Scientist: The target is a lyase family protein from Enterobacterales, and its sequence may cover only one domain. Target sequence: MQGSQSSVFDSELYSSLFTQPEMKEIWSDDNLIRCWLTFESTIAHVQAELAIIPREAAAEISAACQTLNIDWPRLAAETRSVGMAIKPLVDQIADAGSPLVKKYLHWGCTTQDLLDTALAMRMKQTLQLLRSQLVQLGAALKGMALEHR
The starting binder is a 92-residue minibinder: GDEPMSREELIDLLKEMAAEAPDPIEKKVWEALARKLAEYFDSDDDDDDEDFLFFADFFLRKFAKARKSGRSAGSPSSANFLFALFYILLSS

Predicted complex (target, then binder):
Amino acid sequence: MQGSQSSVFDSELYSSLFTQPEMKEIWSDDNLIRCWLTFESTIAHVQAELAIIPREAAAEISAACQTLNIDWPRLAAETRSVGMAIKPLVDQIADAGSPLVKKYLHWGCTTQDLLDTALAMRMKQTLQLLRSQLVQLGAALKGMALEHR
Amino acid sequence: GDEPMSREELIDLLKEMAAEAPDPIEKKVWEALARKLAEYFDSDDDDDDEDFLFFADFFLRKFAKARKSGRSAGSPSSANFLFALFYILLSS
Repeated sequence: MQGSQSSVFDSELYSSLFTQPEMKEIWSDDNLIRCWLTFESTIAHVQAELAIIPREAAAEISAACQTLNIDWPRLAAETRSVGMAIKPLVDQIADAGSPLVKKYLHWGCTTQDLLDTALAMRMKQTLQLLRSQLVQLGAALKGMALEHR
Repeated sequence: GDEPMSREELIDLLKEMAAEAPDPIEKKVWEALARKLAEYFDSDDDDDDEDFLFFADFFLRKFAKARKSGRSAGSPSSANFLFALFYILLSS
């Protein structure tokens, strides 16, 4: 019910200017998964640049991350069973990937690495959003000052 | 202190991590990261330096503390992680 308004405080104008939707997206499960997929692709790329893993493995890992059709029911069920979402996600990437992906995916990484990366990424996204909102507020206040001189 | 590391302090710490690394692969990663950051800081187009330095300072202090507490410094995991993280933060 995105377009529904139930009170003055839920007005479409204030919602679009100082709204929760962009912040909710940053901290959503969808974005968390995007952060983790970005990390797995990036670590493979870095390791290939340094000749730690084959360039072919990095290319295939990146492709697997980009094209993954997440099995959300399975992800949720395995997260409940294992107590974390990272291992079930990595398993889905490996299952969809070639033998090279299975061999080199997540090489040298821990679950804490993905948790820390997603936190850093989402904190940076939050800071960028807050700065943008402050710029918009400043422009609006300047416009009001000029209009009401 | 309360201030994040300067650009020069960050690069110096990465070079120290490389010098102290017992594993050749870990050493290679720290050296590559120091080179990449030096190239980045020579660029005139980095407006997000303060955010990056904040996160870099936080994670490097975390790993420096872990090294003092006797965690293996020979694991390539820490260097690989930081390289990937810094790559992501500098690219976004």
The structures and outcomes discussed here are all model predictions, and no experiment has yet tested any of them.
The first variant has four changes: leucine in place of Asp51, histidine in place of Phe59, asparagine in place of Phe81 and alanine in place of Phe83. On helix 3, Asp51 forms a salt bridge with the target's Arg131, and Phe59 packs against its Asp116 and Ala120. On helix 4, Phe81 lies on the target's Phe39, Asp113 and Asp116, and Phe83 on its Val46 and Leu50. What is the expected affinity change?

Colleague: A decrease. His59 has no lasting contact with the target, and Ala83 only grazes Val46. Asn81 gains a hydrogen bond to Asp113, while the binder's Asp48 takes over the salt bridge with Arg131. The likely cause is lost greasy surface, though four changes together can't be ranked.

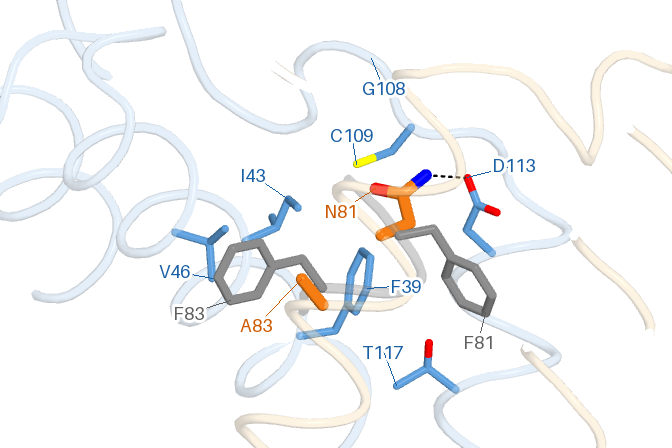
Asparagine in place of Phe81 and alanine in place of Phe83, near the target's Phe39, Val46 and Asp113; old side chains are gray, new ones orange and target residues blue. Throughout, dashed lines are the polar contacts of just the one model drawn; some don't hold up in repeat predictions, and the text doesn't count them.

Scientist: Next, still on helix 4 of the same parent, glutamine in place of Ile88 and phenylalanine in place of Leu89. Ile88 nestles among the target's Thr38, Phe39, Thr42 and Met121. Leu89 packs on Ala120, and its backbone hydrogen-bonds to Lys124. Is this variant better, worse or the same as the parent for binding the target?

Colleague: Worse, by prediction. Gln88 gains a hydrogen bond to Thr42 but keeps only Met121 as a packing partner. Phe89 moves onto Lys124, without the backbone hydrogen bond. A polar side chain probably suits the mostly greasy pocket around position 88 poorly, but the change at 89 may contribute.

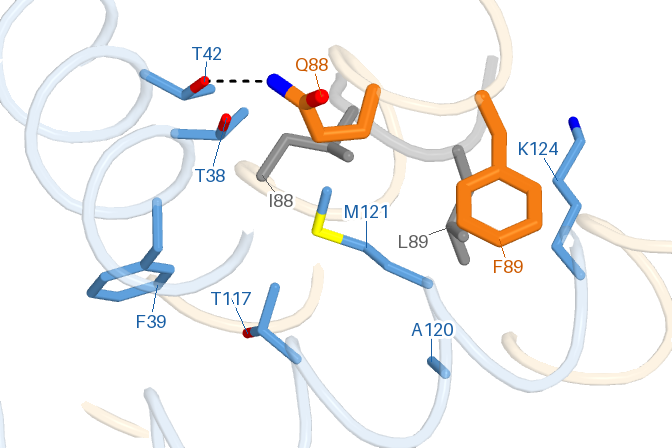
Glutamine in place of Ile88 and phenylalanine in place of Leu89, with the target's Thr42, Ala120, Met121 and Lys124.

Scientist: Then leucine in place of Lys28 and valine in place of Phe83. Lys28, on helix 2, packs on the target's Leu50 and hydrogen-bonds to that residue's backbone; Phe83 covers Val46 and Leu50. Does this pair disrupt the binder's association with the target?

Colleague: Yes, the association is predicted to be disrupted. Leu28 loses the hydrogen bond and hardly meets Leu50, and Val83 reaches only Val46. Both changes weaken the hold on Leu50, so the blame can't be divided.

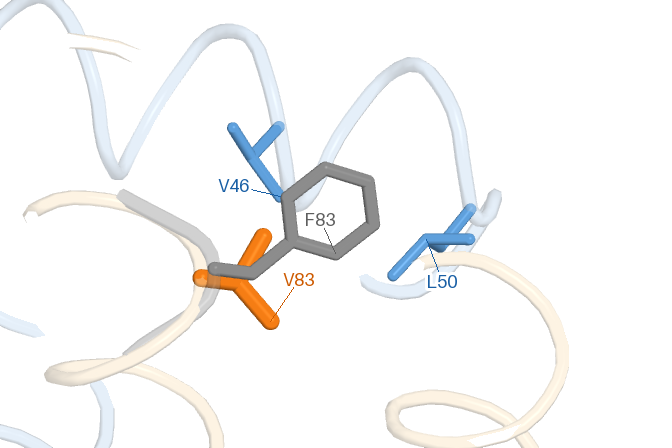
Valine in place of Phe83, beside the target's Val46 and Leu50.

Scientist: Now glutamine in place of Lys62 and asparagine in place of Ile88. Lys62, on helix 3, forms a salt bridge with the target's Asp116, and Ile88 has the four neighbors already named. Does this make the association less stable?

Colleague: Yes, it is modelled as less stable. Gln62 makes no lasting contact, as expected once the positive charge is gone. Asn88 keeps only Thr42, through packing and a hydrogen bond. Either loss could matter.

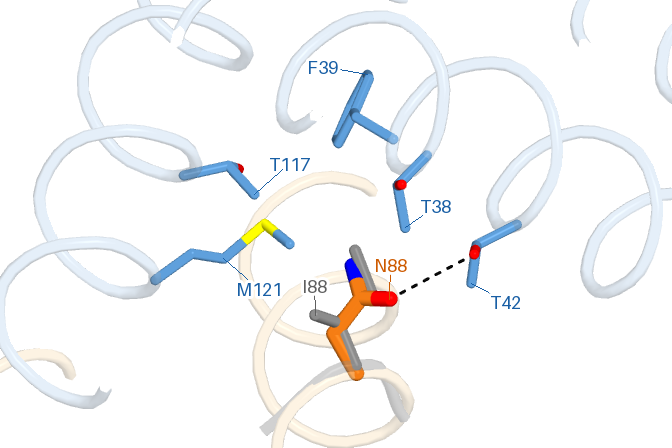
Asparagine in place of Ile88, with the target's Thr38, Phe39, Thr42 and Met121.

Scientist: The parent is still the starting design. The next variant puts alanine in place of Val29 and leucine in place of Phe55. Val29, on helix 2, packs on the target's Leu50; Phe55, on helix 3, packs on Ala120, Met123 and Lys124. Do these smaller side chains reduce binding?

Colleague: No, predicted binding increases, and this variant becomes the parent. Yet the contacts shrink: Ala29 just brushes Leu50, and Leu55 keeps only Lys124. They don't explain the gain.

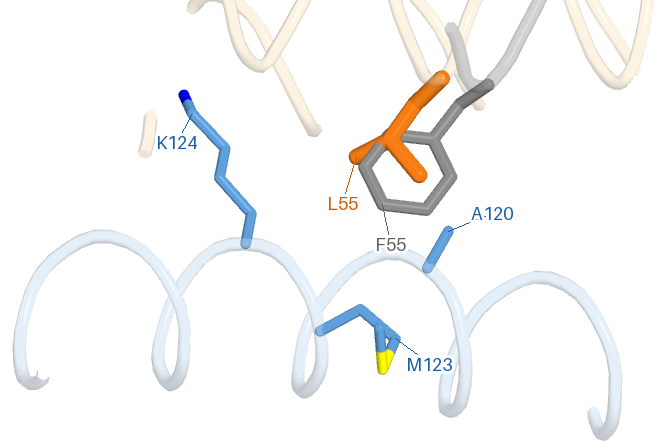
Leucine in place of Phe55, with the target's Ala120, Met123 and Lys124.

Scientist: From that new parent, tyrosine replaces both Leu55 and Phe59, arginine replaces Ser75, and isoleucine replaces Phe83. Leu55 packs on the target's Lys124, Phe59 on Asp116 and Ala120, and Phe83 on Val46. Ser75, in a loop, touches nothing steadily. I need a binder at least as good as the parent. Does this one clear that bar?

Colleague: No, it is predicted to fall short. Tyr55 and Ile83 keep their partners, Arg75 remains idle, and Tyr59 loses Asp116. The whole modelled pose shifts, and Lys62 loses its salt bridge with Asp116. With so much moving, no single change can be blamed.

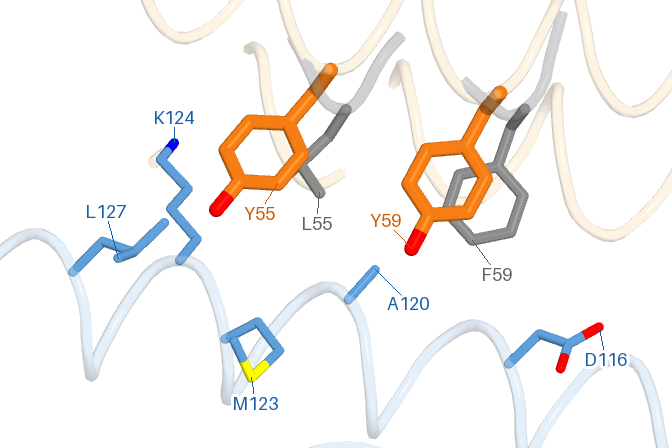
Tyrosine in place of Leu55 and of Phe59, around the target's Asp116, Ala120 and Lys124.

Scientist: Tyrosine in place of Phe59 returns, now with arginine in place of Ala84. Ala84 sits on helix 4 against the target's Phe39, Thr42 and Ile43. What is the expected affinity change?

Colleague: A large decrease. The model can't place this variant reliably, so its contacts can't be read. Arginine is much bulkier than alanine and charged, which may be too much for a spot beside Phe39 and Ile43.

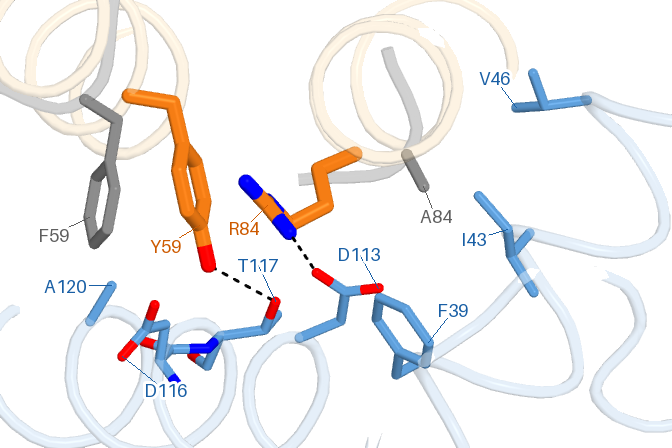
Arginine in place of Ala84 and tyrosine in place of Phe59, near the target's Phe39, Ile43, Asp116 and Ala120.

Scientist: What about tyrosine in place of Phe81 with phenylalanine in place of Tyr87? Phe81 packs on the target's Phe39, Asp113 and Asp116, and Tyr87 on Thr42. Is this variant better, worse or the same?

Colleague: Worse, according to the predictions. Tyr81 loses Asp116, and Phe87 has only a faint touch on Thr42. Both positions lose contact, so neither can be singled out.

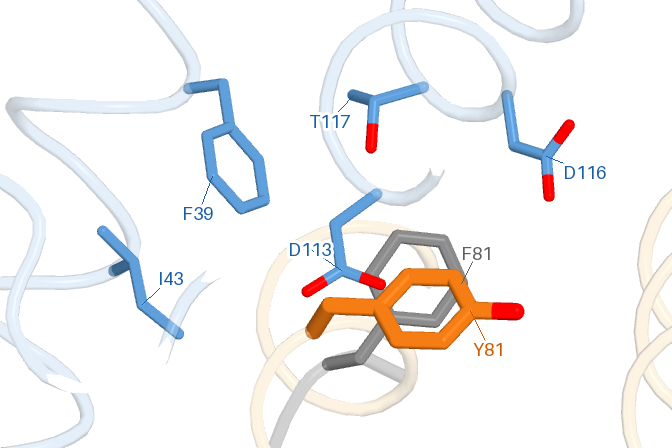
Tyrosine in place of Phe81, with the target's Phe39, Asp113 and Asp116.

Scientist: The next variant has four changes: valine in place of Phe59, asparagine in place of Ala84, glutamate in place of Leu89 and aspartate in place of Leu90. Phe59 and Ala84 have the contacts already described. Leu89 packs on the target's Ala120 and Lys124, with its backbone hydrogen-bonded to Lys124, while Leu90 grazes Lys124. Does this disrupt the association?

Colleague: Yes, it is predicted to be badly disrupted, with no dependable placement to inspect. The two new acids might have been expected to suit Lys124, but any such attraction doesn't rescue the variant.

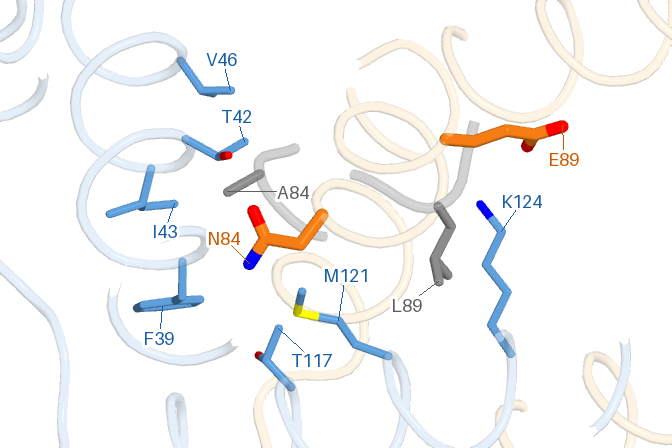
Asparagine in place of Ala84 and glutamate in place of Leu89, with the target's Phe39, Thr42, Ile43 and Lys124.

Scientist: Perhaps greasy replacements do differently: methionine in place of Phe59 and valine in place of Ala84, at the same two sites. Is the association less stable?

Colleague: Yes, much less stable in the model. Surprisingly, Met59 keeps both its partners, and Val84 keeps its three and adds Val46. Phe81 does lose Phe39, but the contacts alone hardly account for so large a drop.

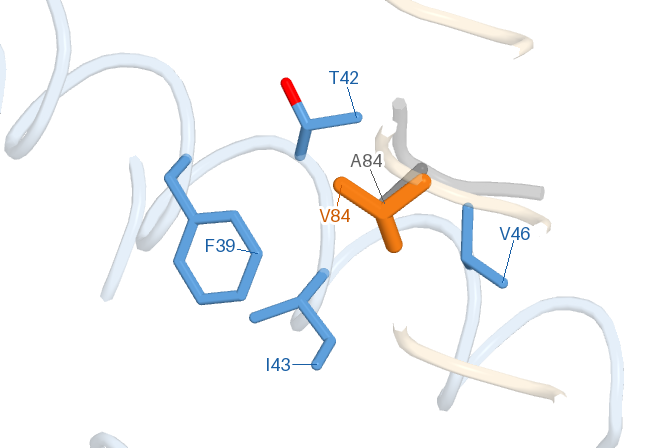
Valine in place of Ala84, with the target's Phe39, Thr42, Ile43 and Val46.

Scientist: Next come alanine in place of both Gly74 and Pro76, leucine in place of Phe83 and phenylalanine in place of Tyr87. Gly74 and Pro76 have no steady target contact; Phe83 packs on the target's Val46 and Tyr87 on its Thr42. Does this reduce binding?

Colleague: No, predicted binding holds at about the same level, and the parent stays. Leu83 still packs on Val46 and Phe87 on Thr42, which fits the flat result. Positions 74 and 76 remain out of contact.

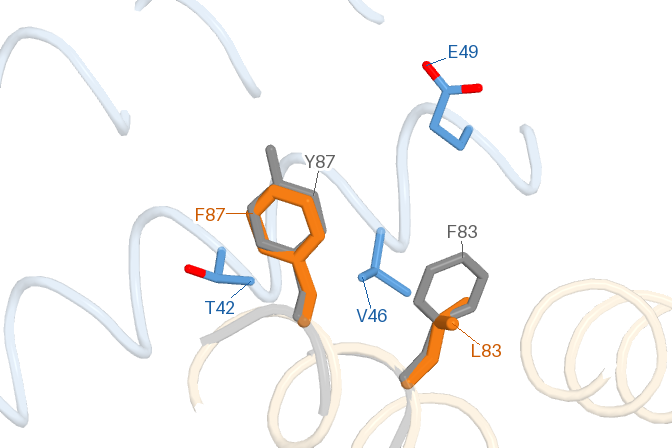
Leucine in place of Phe83 and phenylalanine in place of Tyr87, near the target's Thr42, Val46 and Glu49.

Scientist: Now leucine in place of Lys28, which has no steady contact in this parent, and arginine in place of Phe81, which faces the target's Phe39, Asp113 and Asp116. Does the variant at least match the parent?

Colleague: No, it falls far short in the predictions, and the model gives no trustworthy pose. Arginine could in principle attract the two aspartates, but opposite charge evidently doesn't save this pair of changes.

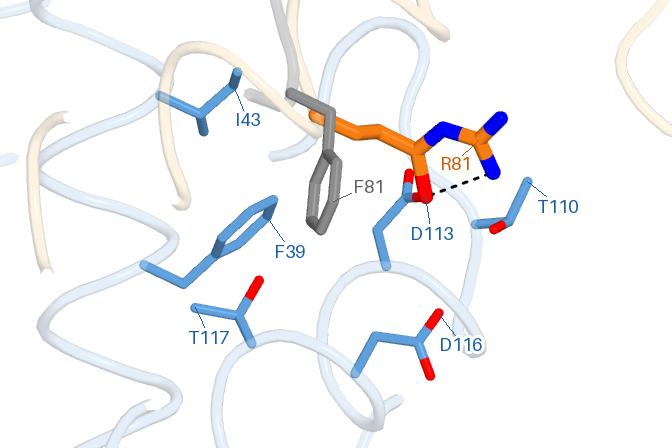
Arginine in place of Phe81, with the target's Phe39, Asp113 and Asp116.

Scientist: On helix 4, valine in place of Asn80 and arginine in place of Tyr87. Asn80 lightly touches the target's Ile43, Val46, Leu50 and Ile52; Tyr87 packs on Thr42. What is the expected affinity change?

Colleague: An increase, so this variant becomes the parent. Arg87 keeps Thr42 and adds a salt bridge with the target's Glu49, a sensible pairing of charges. Val80 still makes only light contacts, though a greasy side chain suits those neighbors. The two effects aren't separated.

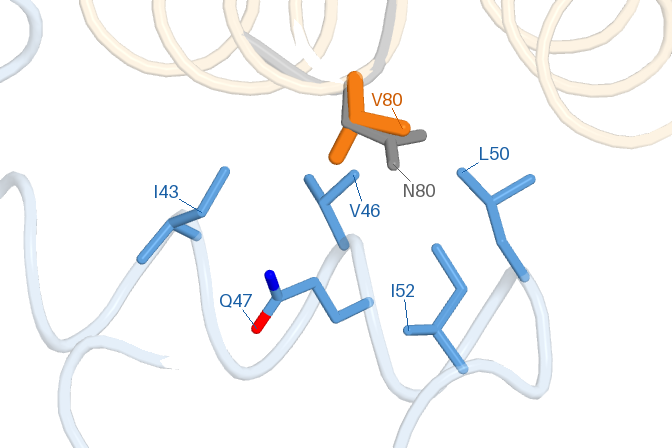
Valine in place of Asn80, among the target's Ile43, Val46, Leu50 and Ile52.

Scientist: From there, glutamate in place of Ala29, glycine in place of Asp49, methionine in place of Ala84 and isoleucine in place of Leu85. Ala29 brushes the target's Leu50, Asp49 touches nothing steadily, Ala84 packs on Thr42 and Ile43, and Leu85 on Thr117. Better, worse or the same?

Colleague: Far worse, as modelled, again without a pose firm enough to interpret. Methionine is another side chain larger than alanine at position 84, so crowding is plausible, but three other changes come with it.

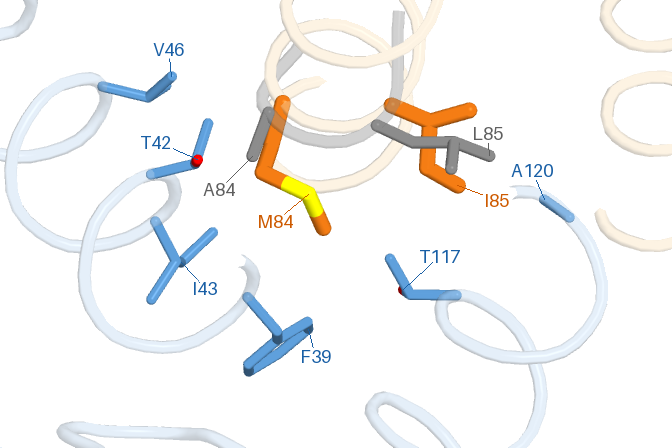
Methionine in place of Ala84 and isoleucine in place of Leu85, with the target's Thr42, Ile43 and Thr117.

Scientist: The last variant has glutamate in place of Ala32, phenylalanine in place of Leu55, arginine in place of Lys62 and glutamate in place of Arg87. Ala32 barely meets the target's Leu50, Leu55 packs on Met123 and Lys124, Lys62 pairs with Asp116, and Arg87 pairs with Glu49 and packs on Thr42. Does this disrupt the association?

Colleague: No, the association is predicted to be promoted, and this variant replaces the parent. Phe55 now reaches Ala120, Met123, Lys124 and Leu127, and Arg62 keeps the salt bridge with Asp116. Glu32 and Glu87 both sit near Glu49, where like charges should repel, but the binder's Lys36 now pairs with Glu49. The broader packing of Phe55 may help; the changes aren't tested apart.

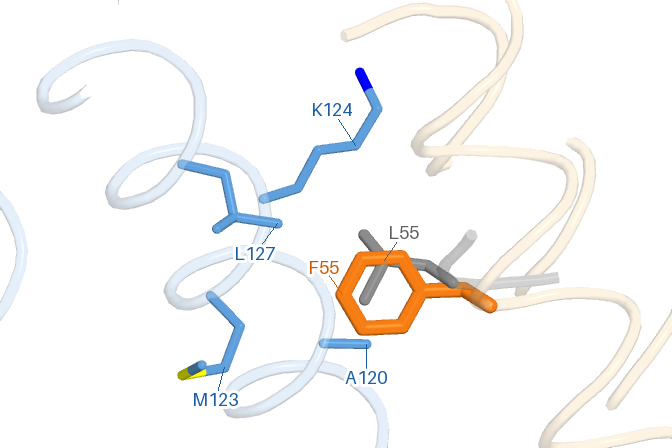
Phenylalanine in place of Leu55, with the target's Ala120, Met123, Lys124 and Leu127.

Scientist: So which design is the overall best?

Colleague: This last one, predicted to be far better than the start. It differs there by Ala29, Glu32, Arg62, Val80 and Glu87; position 55 is back to phenylalanine. Final sequence: GDEPMSREELIDLLKEMAAEAPDPIEKKAWEELARKLAEYFDSDDDDDDEDFLFFADFFLRRFAKARKSGRSAGSPSSAVFLFALFEILLSS

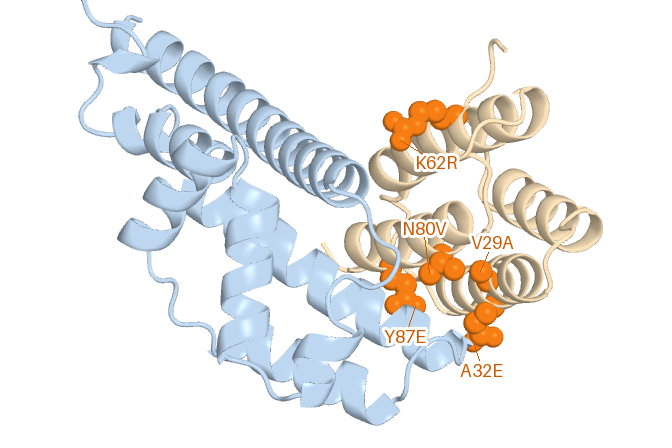
The whole final complex, with the target in pale blue, the binder in pale orange and the side chains that differ from the start as orange spheres.

Scientist: What does this target want from a binder?

Colleague: The predictions favor a greasy face on helices 3 and 4. Phe59 and Phe81 are best left as phenylalanine: every variant that replaces either one ranks lower, though always alongside other changes. Position 88 favors isoleucine over glutamine or asparagine. Position 83 wants a sizeable greasy side chain: leucine holds level in a mixed variant, while those with alanine, valine or isoleucine fall behind. Position 55 accepts leucine or phenylalanine, and the best design has phenylalanine.

Position 84 should stay small. Arginine, asparagine, valine and methionine all appear in variants that drop sharply, so extra bulk looks risky there.

Charge helps where it has a partner. Position 62 wants a positive side chain for the target's Asp116, and Asp51 suits Arg131. Near Glu49, Lys36 makes a sensible pair, but position 87 is less clear, since arginine and then glutamate both arrive in improved variants. The main things to avoid are polar or charged replacements in the greasy patch, and crediting one change for what several did together.